The binder covers an exposed β-strand edge, a neighbouring loop and a largely nonpolar stretch between the sheet and long helix of its target, a hotdog fold domain-containing protein from Megasphaera.

Target sequence: MTTACMAALSVRFLAKSWGTYVFKKTGMPAYTADLHIRFREAVPIGEEIRVVGRLKSQRNRLYLMEGIVYKATGAVAATAEAKLMAEK

Starting minibinder: QPLVAEITIRPISKGKSERRQKSLLLIAVILALIYAFFIVERGQPPSKEELVEALREKREFTLEAIGEEDEEEAEEMKEMFDQMIEQIANQ

Every structure and binding effect described here is computed, not measured. Each round edits the incumbent, the best binder so far, and is judged against it.

Q: Do alanine in place of Ile9 and methionine in place of Phe61 affect binding?

A: They don't appear to in the prediction, so the starting design stays. The pose shifts: binder residue 9 moves its backbone hydrogen bond from target Ile49 to Gly46, and residue 61 leaves target Phe13 and Ser17 for Tyr21. The new contacts may offset the lost ones.

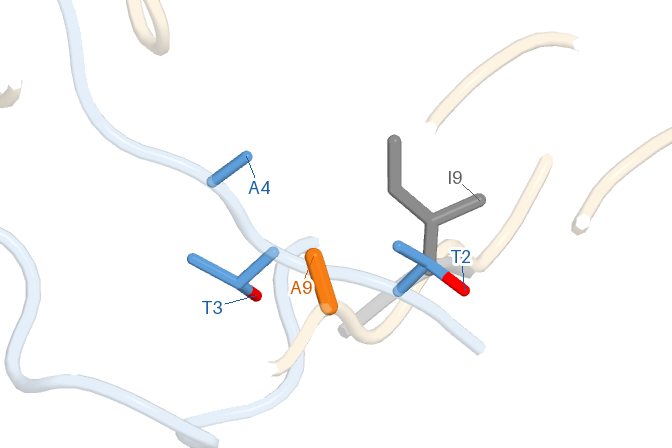
Alanine (orange) in place of Ile9 (gray), with target Thr2, Thr3 and Ala4 (blue) and the old binder laid onto the new pose. Each close-up shows one of several predicted models, with close polar atoms joined by dashes; the text goes by what most predictions agree on, which may be fewer bonds.

Q: Before I order glutamate in place of Val4, does it hurt binding?

A: No, it is predicted to help, and it is kept. Glu4 still lies against target Arg54 and adds Val52, while binder Leu3 gains a backbone hydrogen bond to target Leu55. A negative charge probably suits the nearby arginine, though no salt bridge appears.

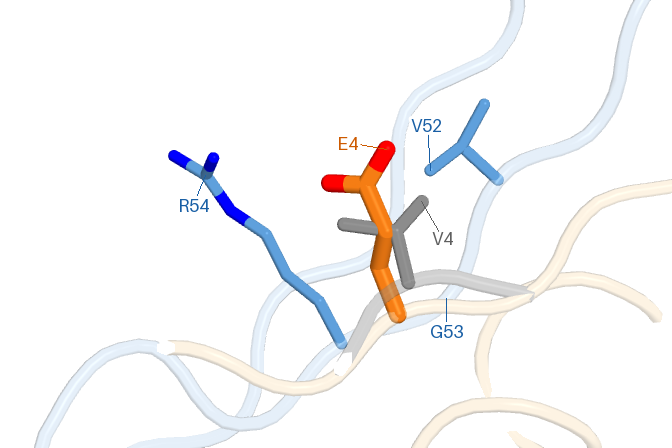
Glutamate in place of Val4, with target Val52, Gly53 and Arg54.

Q: Do leucine in place of Ile9 and glutamate in place of Ala65 improve binding?

A: Yes, as modelled, and both join the incumbent. Leu9 keeps the backbone bond to target Ile49 but loses side-chain packing. Glu65 reaches target Leu9, Ser10 and Phe13, where alanine has no lasting contact. That reach may help, but neither edit is tested alone.

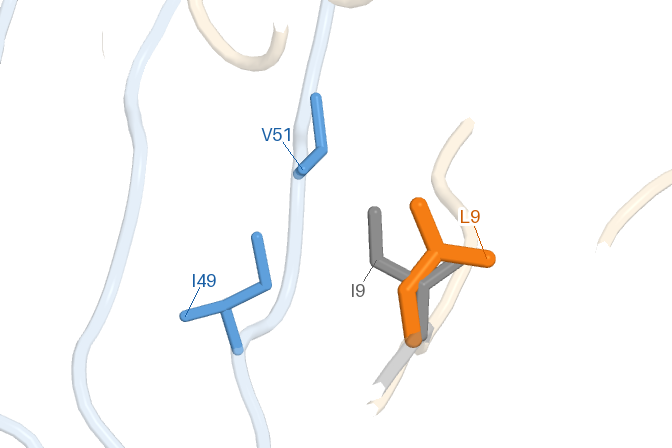
Leucine in place of Ile9, with target Ile49 and Val51.

Q: Is arginine in place of Lys58 favourable or unfavourable?

A: Neither; it looks neutral in the prediction, and lysine stays. Arginine repeats lysine's hydrogen bonds to target Ser17 and contact with Trp18, adding Tyr21. The two long, positive side chains seem interchangeable here.

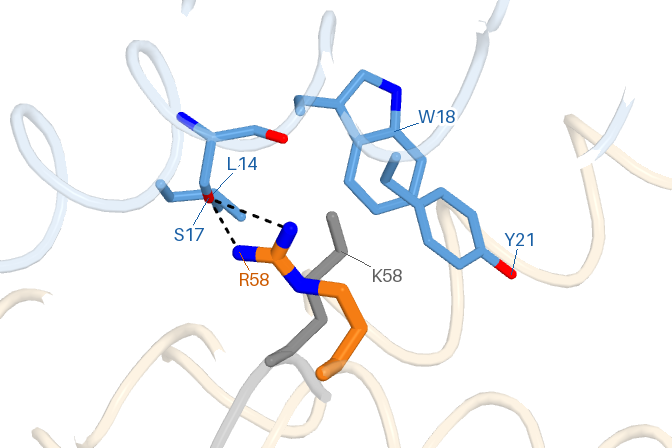
Arginine in place of Lys58, with target Ser17, Trp18 and Tyr21.

Q: Do tyrosine in place of Ile39 and alanine in place of Glu73 hurt or help?

A: They hurt predicted binding badly and are dropped. Before and after, both positions only graze the target, near its Gly53 and Met6 respectively. Contacts with target Val43 and Ile45 disappear elsewhere, but that hardly explains so large a loss.

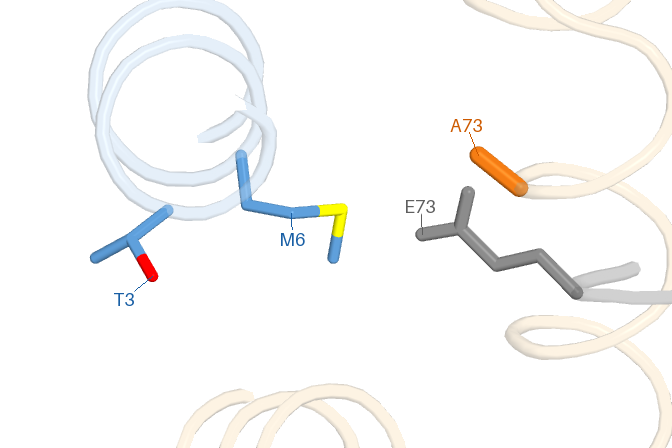
Alanine in place of Glu73, with target Thr3 and Met6.

Q: Suppose aspartate stood in place of Ile7. Would this be a poorer binder?

A: Yes, a far poorer one by prediction, so isoleucine stays. Ile7 pairs its backbone with target Val51, whereas the variant cannot be reliably placed on the target. Aspartate, charged and a poor strand former, may disrupt that pairing.

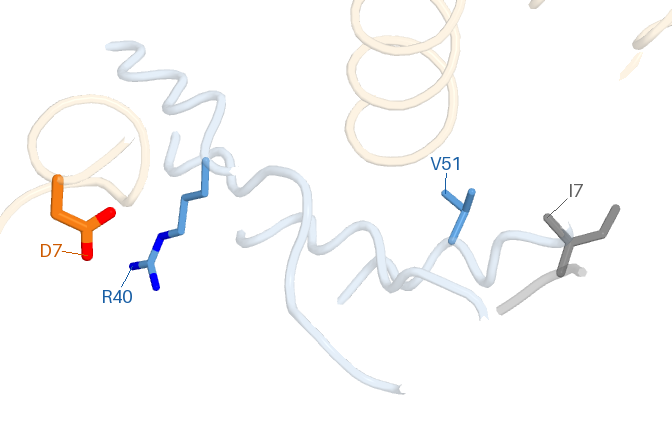
Aspartate in place of Ile7, laid onto the earlier pose, with target Arg40 and Val51.

Q: Does valine in place of Leu9 affect binding?

A: It seems to: predicted binding weakens, and leucine stays. Valine keeps the backbone bond to target Ile49 and even adds packing there, while binder Leu24 loses target Val43. These contacts leave the decline unexplained.

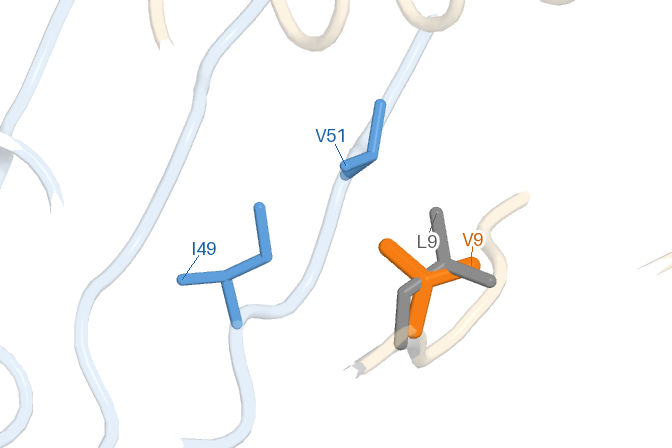
Valine in place of Leu9, with target Ile49 and Val51.

Q: Before isoleucine in place of Ala36 goes on the order sheet, does it hurt?

A: Yes, modelled binding suffers, so alanine stays. Both residues meet target Gly53, Arg54 and Met65, but the pose moves with isoleucine. Its branched bulk probably keeps the binder's helix from seating as before against the sheet.

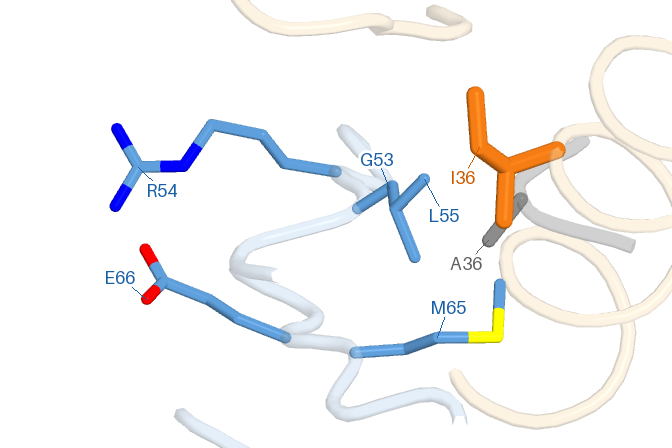
Isoleucine in place of Ala36, with target Gly53, Arg54 and Met65.

Q: Does phenylalanine in place of Lys58 improve binding?

A: Yes, in the prediction, and it enters the incumbent. The ring gives up lysine's hydrogen bonds to target Ser17 and rests against Leu14, Ser17, Trp18 and Tyr21. Since arginine also reaches Tyr21 without benefit, this patch appears to prefer a nonpolar ring to a charged chain.

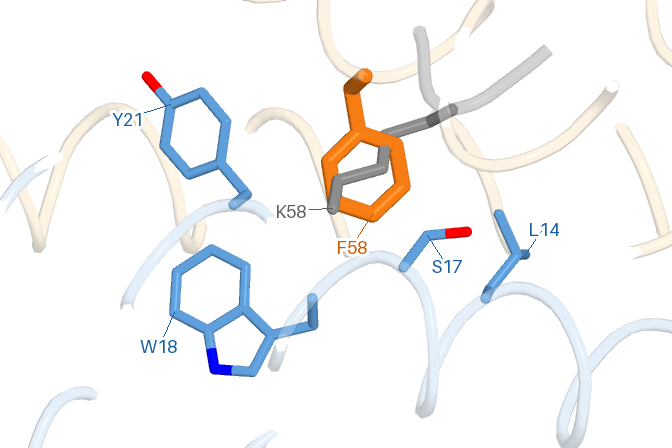
Phenylalanine in place of Lys58, with target Leu14, Ser17, Trp18 and Tyr21.

Q: Are glycine in place of Ala5, alanine in place of Ile7 and arginine in place of Leu31 favourable or unfavourable?

A: Unfavourable, as computed, and none is kept. The backbone bonds to target Gly53 and Val51 survive, but Arg31 loses leucine's contact with Val51. Lost nonpolar packing or a floppier strand could be responsible.

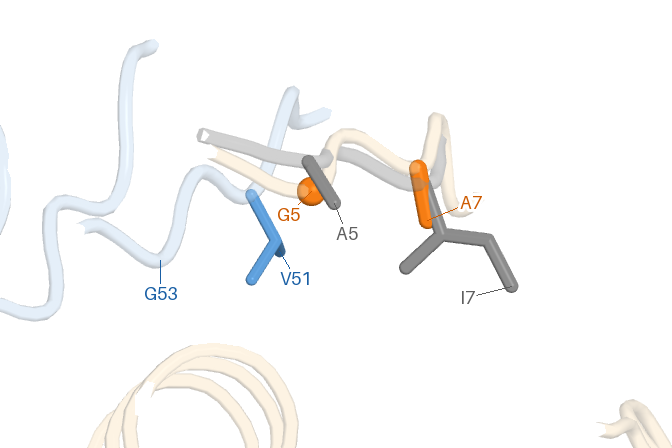
Glycine in place of Ala5 and alanine in place of Ile7, with target Val51 and Gly53.

Q: Do histidine in place of Gln21, glutamate in place of Leu26 and lysine in place of Ala54 hurt or help?

A: They hurt greatly in the prediction, and the incumbent stands. Residue 21 moves from target Pro44 and Ile45 to Val43. Glu26 brings charge to leucine's nonpolar partners, target Val11, Leu14 and Phe39. Residue 54 trades packing on target Tyr21 for a position near the like-charged Lys25. Either charge could be costly.

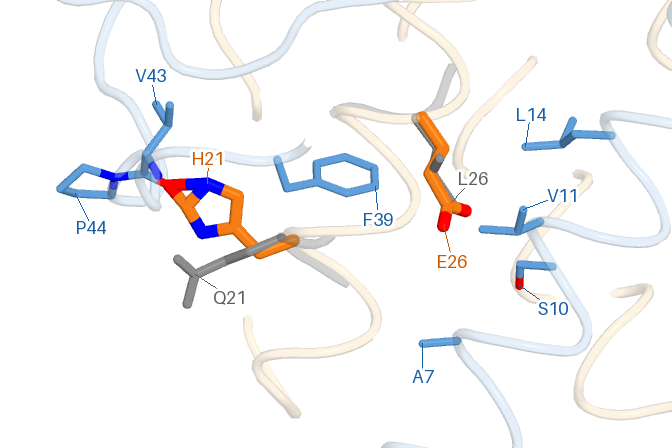
Glutamate in place of Leu26 and histidine in place of Gln21, with target Val11, Leu14, Phe39 and Val43.

Q: Suppose we had valine in place of Ile12, glutamine in place of Ser23 and glycine in place of Leu26. Would the binder be poorer?

A: No, it is predicted to be better, and all three carry forward. Residues 12 and 23 remain marginal contacts, and Gly26 gives up most of leucine's packing. Binder Gln21 moves to hydrogen-bond with the backbone of target Val43. The helix may settle differently, but no single edit can be credited.

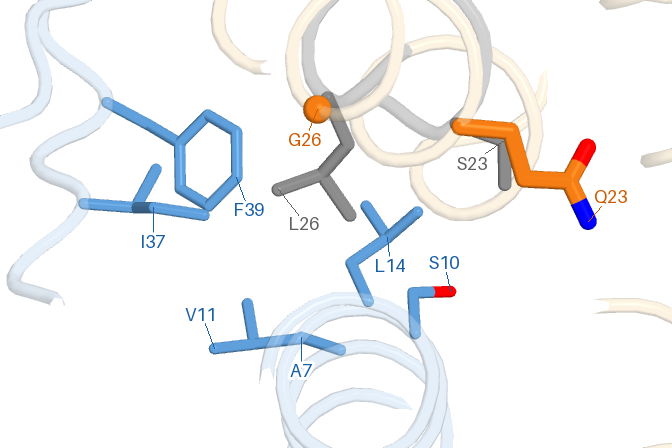
Glycine in place of Leu26 and glutamine in place of Ser23, with target Ser10, Leu14 and Phe39.

Q: Do proline in place of Arg10 and methionine in place of Glu41 affect binding?

A: They seem to: computed binding weakens sharply, and both are discarded. Met41 packs against target Met28 and Leu84, where glutamate makes little contact, but the pose shifts and binder residues 10 and 11 lose their hydrogen bonds to target Gly46. Proline, rigid and unable to donate a hydrogen bond, may distort this loop.

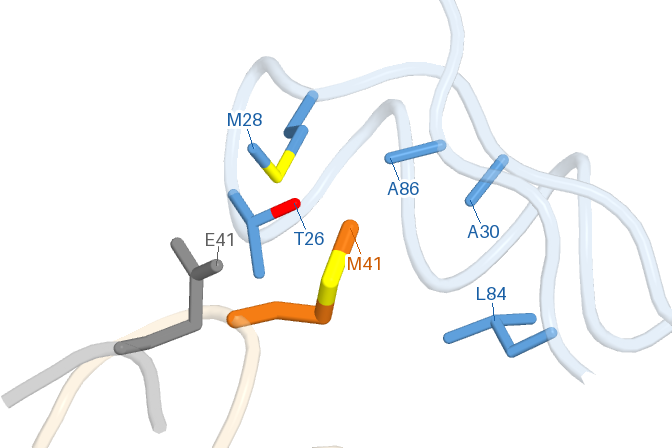
Methionine in place of Glu41, with target Thr26, Met28 and Leu84.

Q: Before I order lysine in place of Glu18 and leucine in place of both Phe37 and Phe61, do they hurt?

A: No, the prediction is essentially neutral, and the incumbent remains. Lys18 picks up target Thr3. Both leucines keep much of the rings' packing around target Tyr21, suggesting that these positions need not be aromatic.

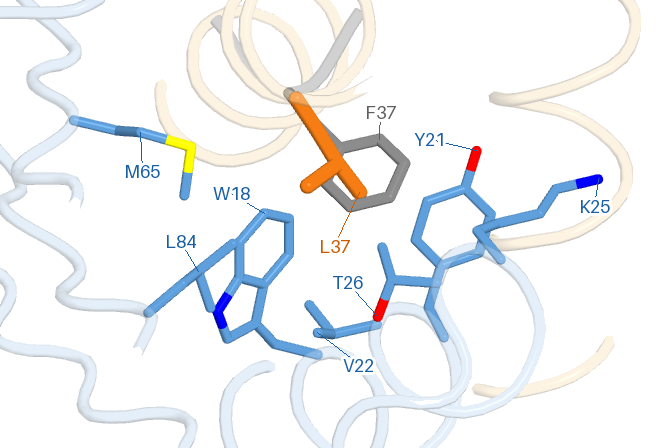
Leucine in place of Phe37, with target Trp18, Tyr21, Lys25 and Met65.

Q: Does asparagine in place of Leu3 improve binding?

A: No, it is roughly neutral as modelled, and leucine stays. Leu3 only brushes the target's strand, while Asn3 makes a backbone hydrogen bond to its Leu55. Extra pairing at this end seems to add little.

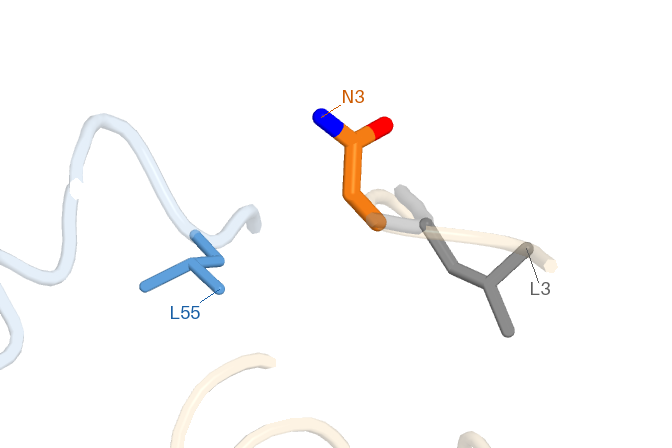
Asparagine in place of Leu3, with target Leu55.

Q: Is phenylalanine in place of Ala28 favourable or unfavourable?

A: Strongly unfavourable in the prediction, so alanine stays. Alanine lightly touches target Ile49, Val51 and Val69; the ring presses against these and Val43. Meanwhile binder Gln21, Lys22 and Val29 lose contacts, suggesting that the ring acts as a wedge.

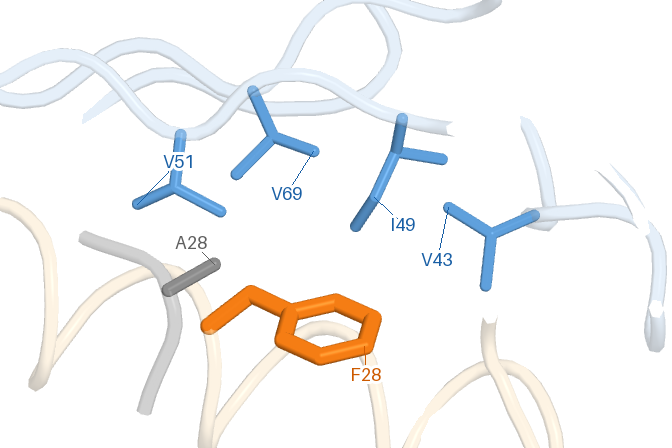
Phenylalanine in place of Ala28, with target Val43, Ile49, Val51 and Val69.

Q: Does aspartate in place of Glu69 hurt or help?

A: Neither, by prediction, and glutamate stays. The shorter side chain loses the salt bridge to target Arg12 and the contact with Phe13, so these probably contribute little.

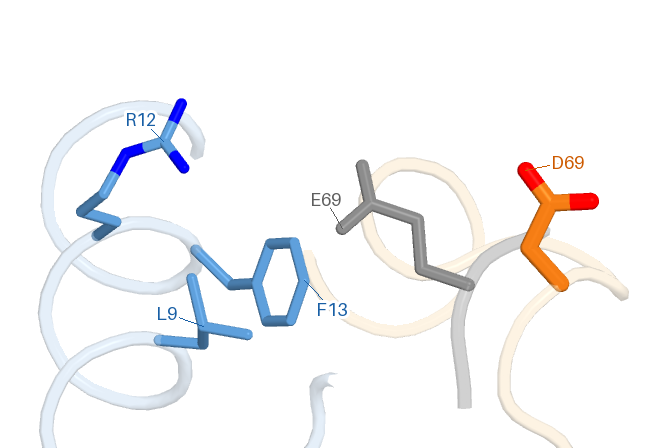
Aspartate in place of Glu69, with target Leu9, Arg12 and Phe13.

Q: Which design is best overall?

A: The last incumbent, predicted to bind far better than the start, with a confidently modelled interface. It carries Glu4, Leu9, Val12, Gln23, Gly26, Phe58 and Glu65.

Final sequence: QPLEAEITLRPVSKGKSERRQKQLLGIAVILALIYAFFIVERGQPPSKEELVEALREFREFTLEEIGEEDEEEAEEMKEMFDQMIEQIANQ

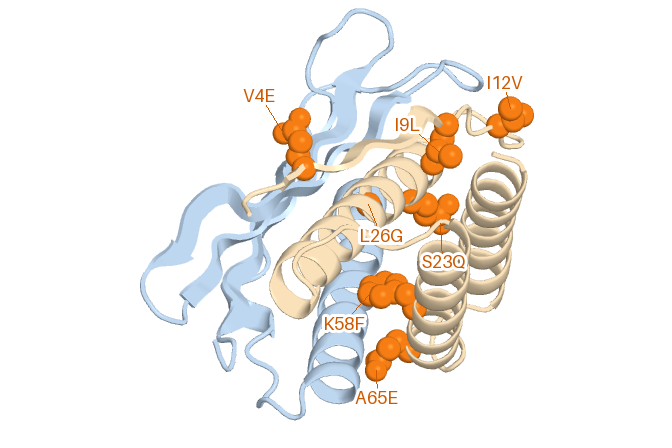
The final complex, with the target pale blue, the binder pale orange and side chains changed from the start as orange spheres.

Q: What does this target want from a binder?

A: The predictions favour a strand whose residues 5, 7 and 9 pair with target Gly53, Val51 and Ile49, followed by a loop holding target Gly46. On the binder, they prefer glutamate at 4, isoleucine over aspartate at 7, and leucine over valine at 9.

Along the binder's first helix, they favour small side chains at 28 and 36, with nonpolar residues at 31, 33 and 37 supplying packing. On its second, they favour phenylalanine at 58 against target Trp18 and Tyr21, and possibly a long side chain at 65 reaching target Phe13.

They argue against bulk at binder positions 28 and 36 and, less certainly because those edits come in groups, against proline at 10, negative charge at 26 and positive charge at 31 or 54. More contacts alone do not ensure better predicted binding.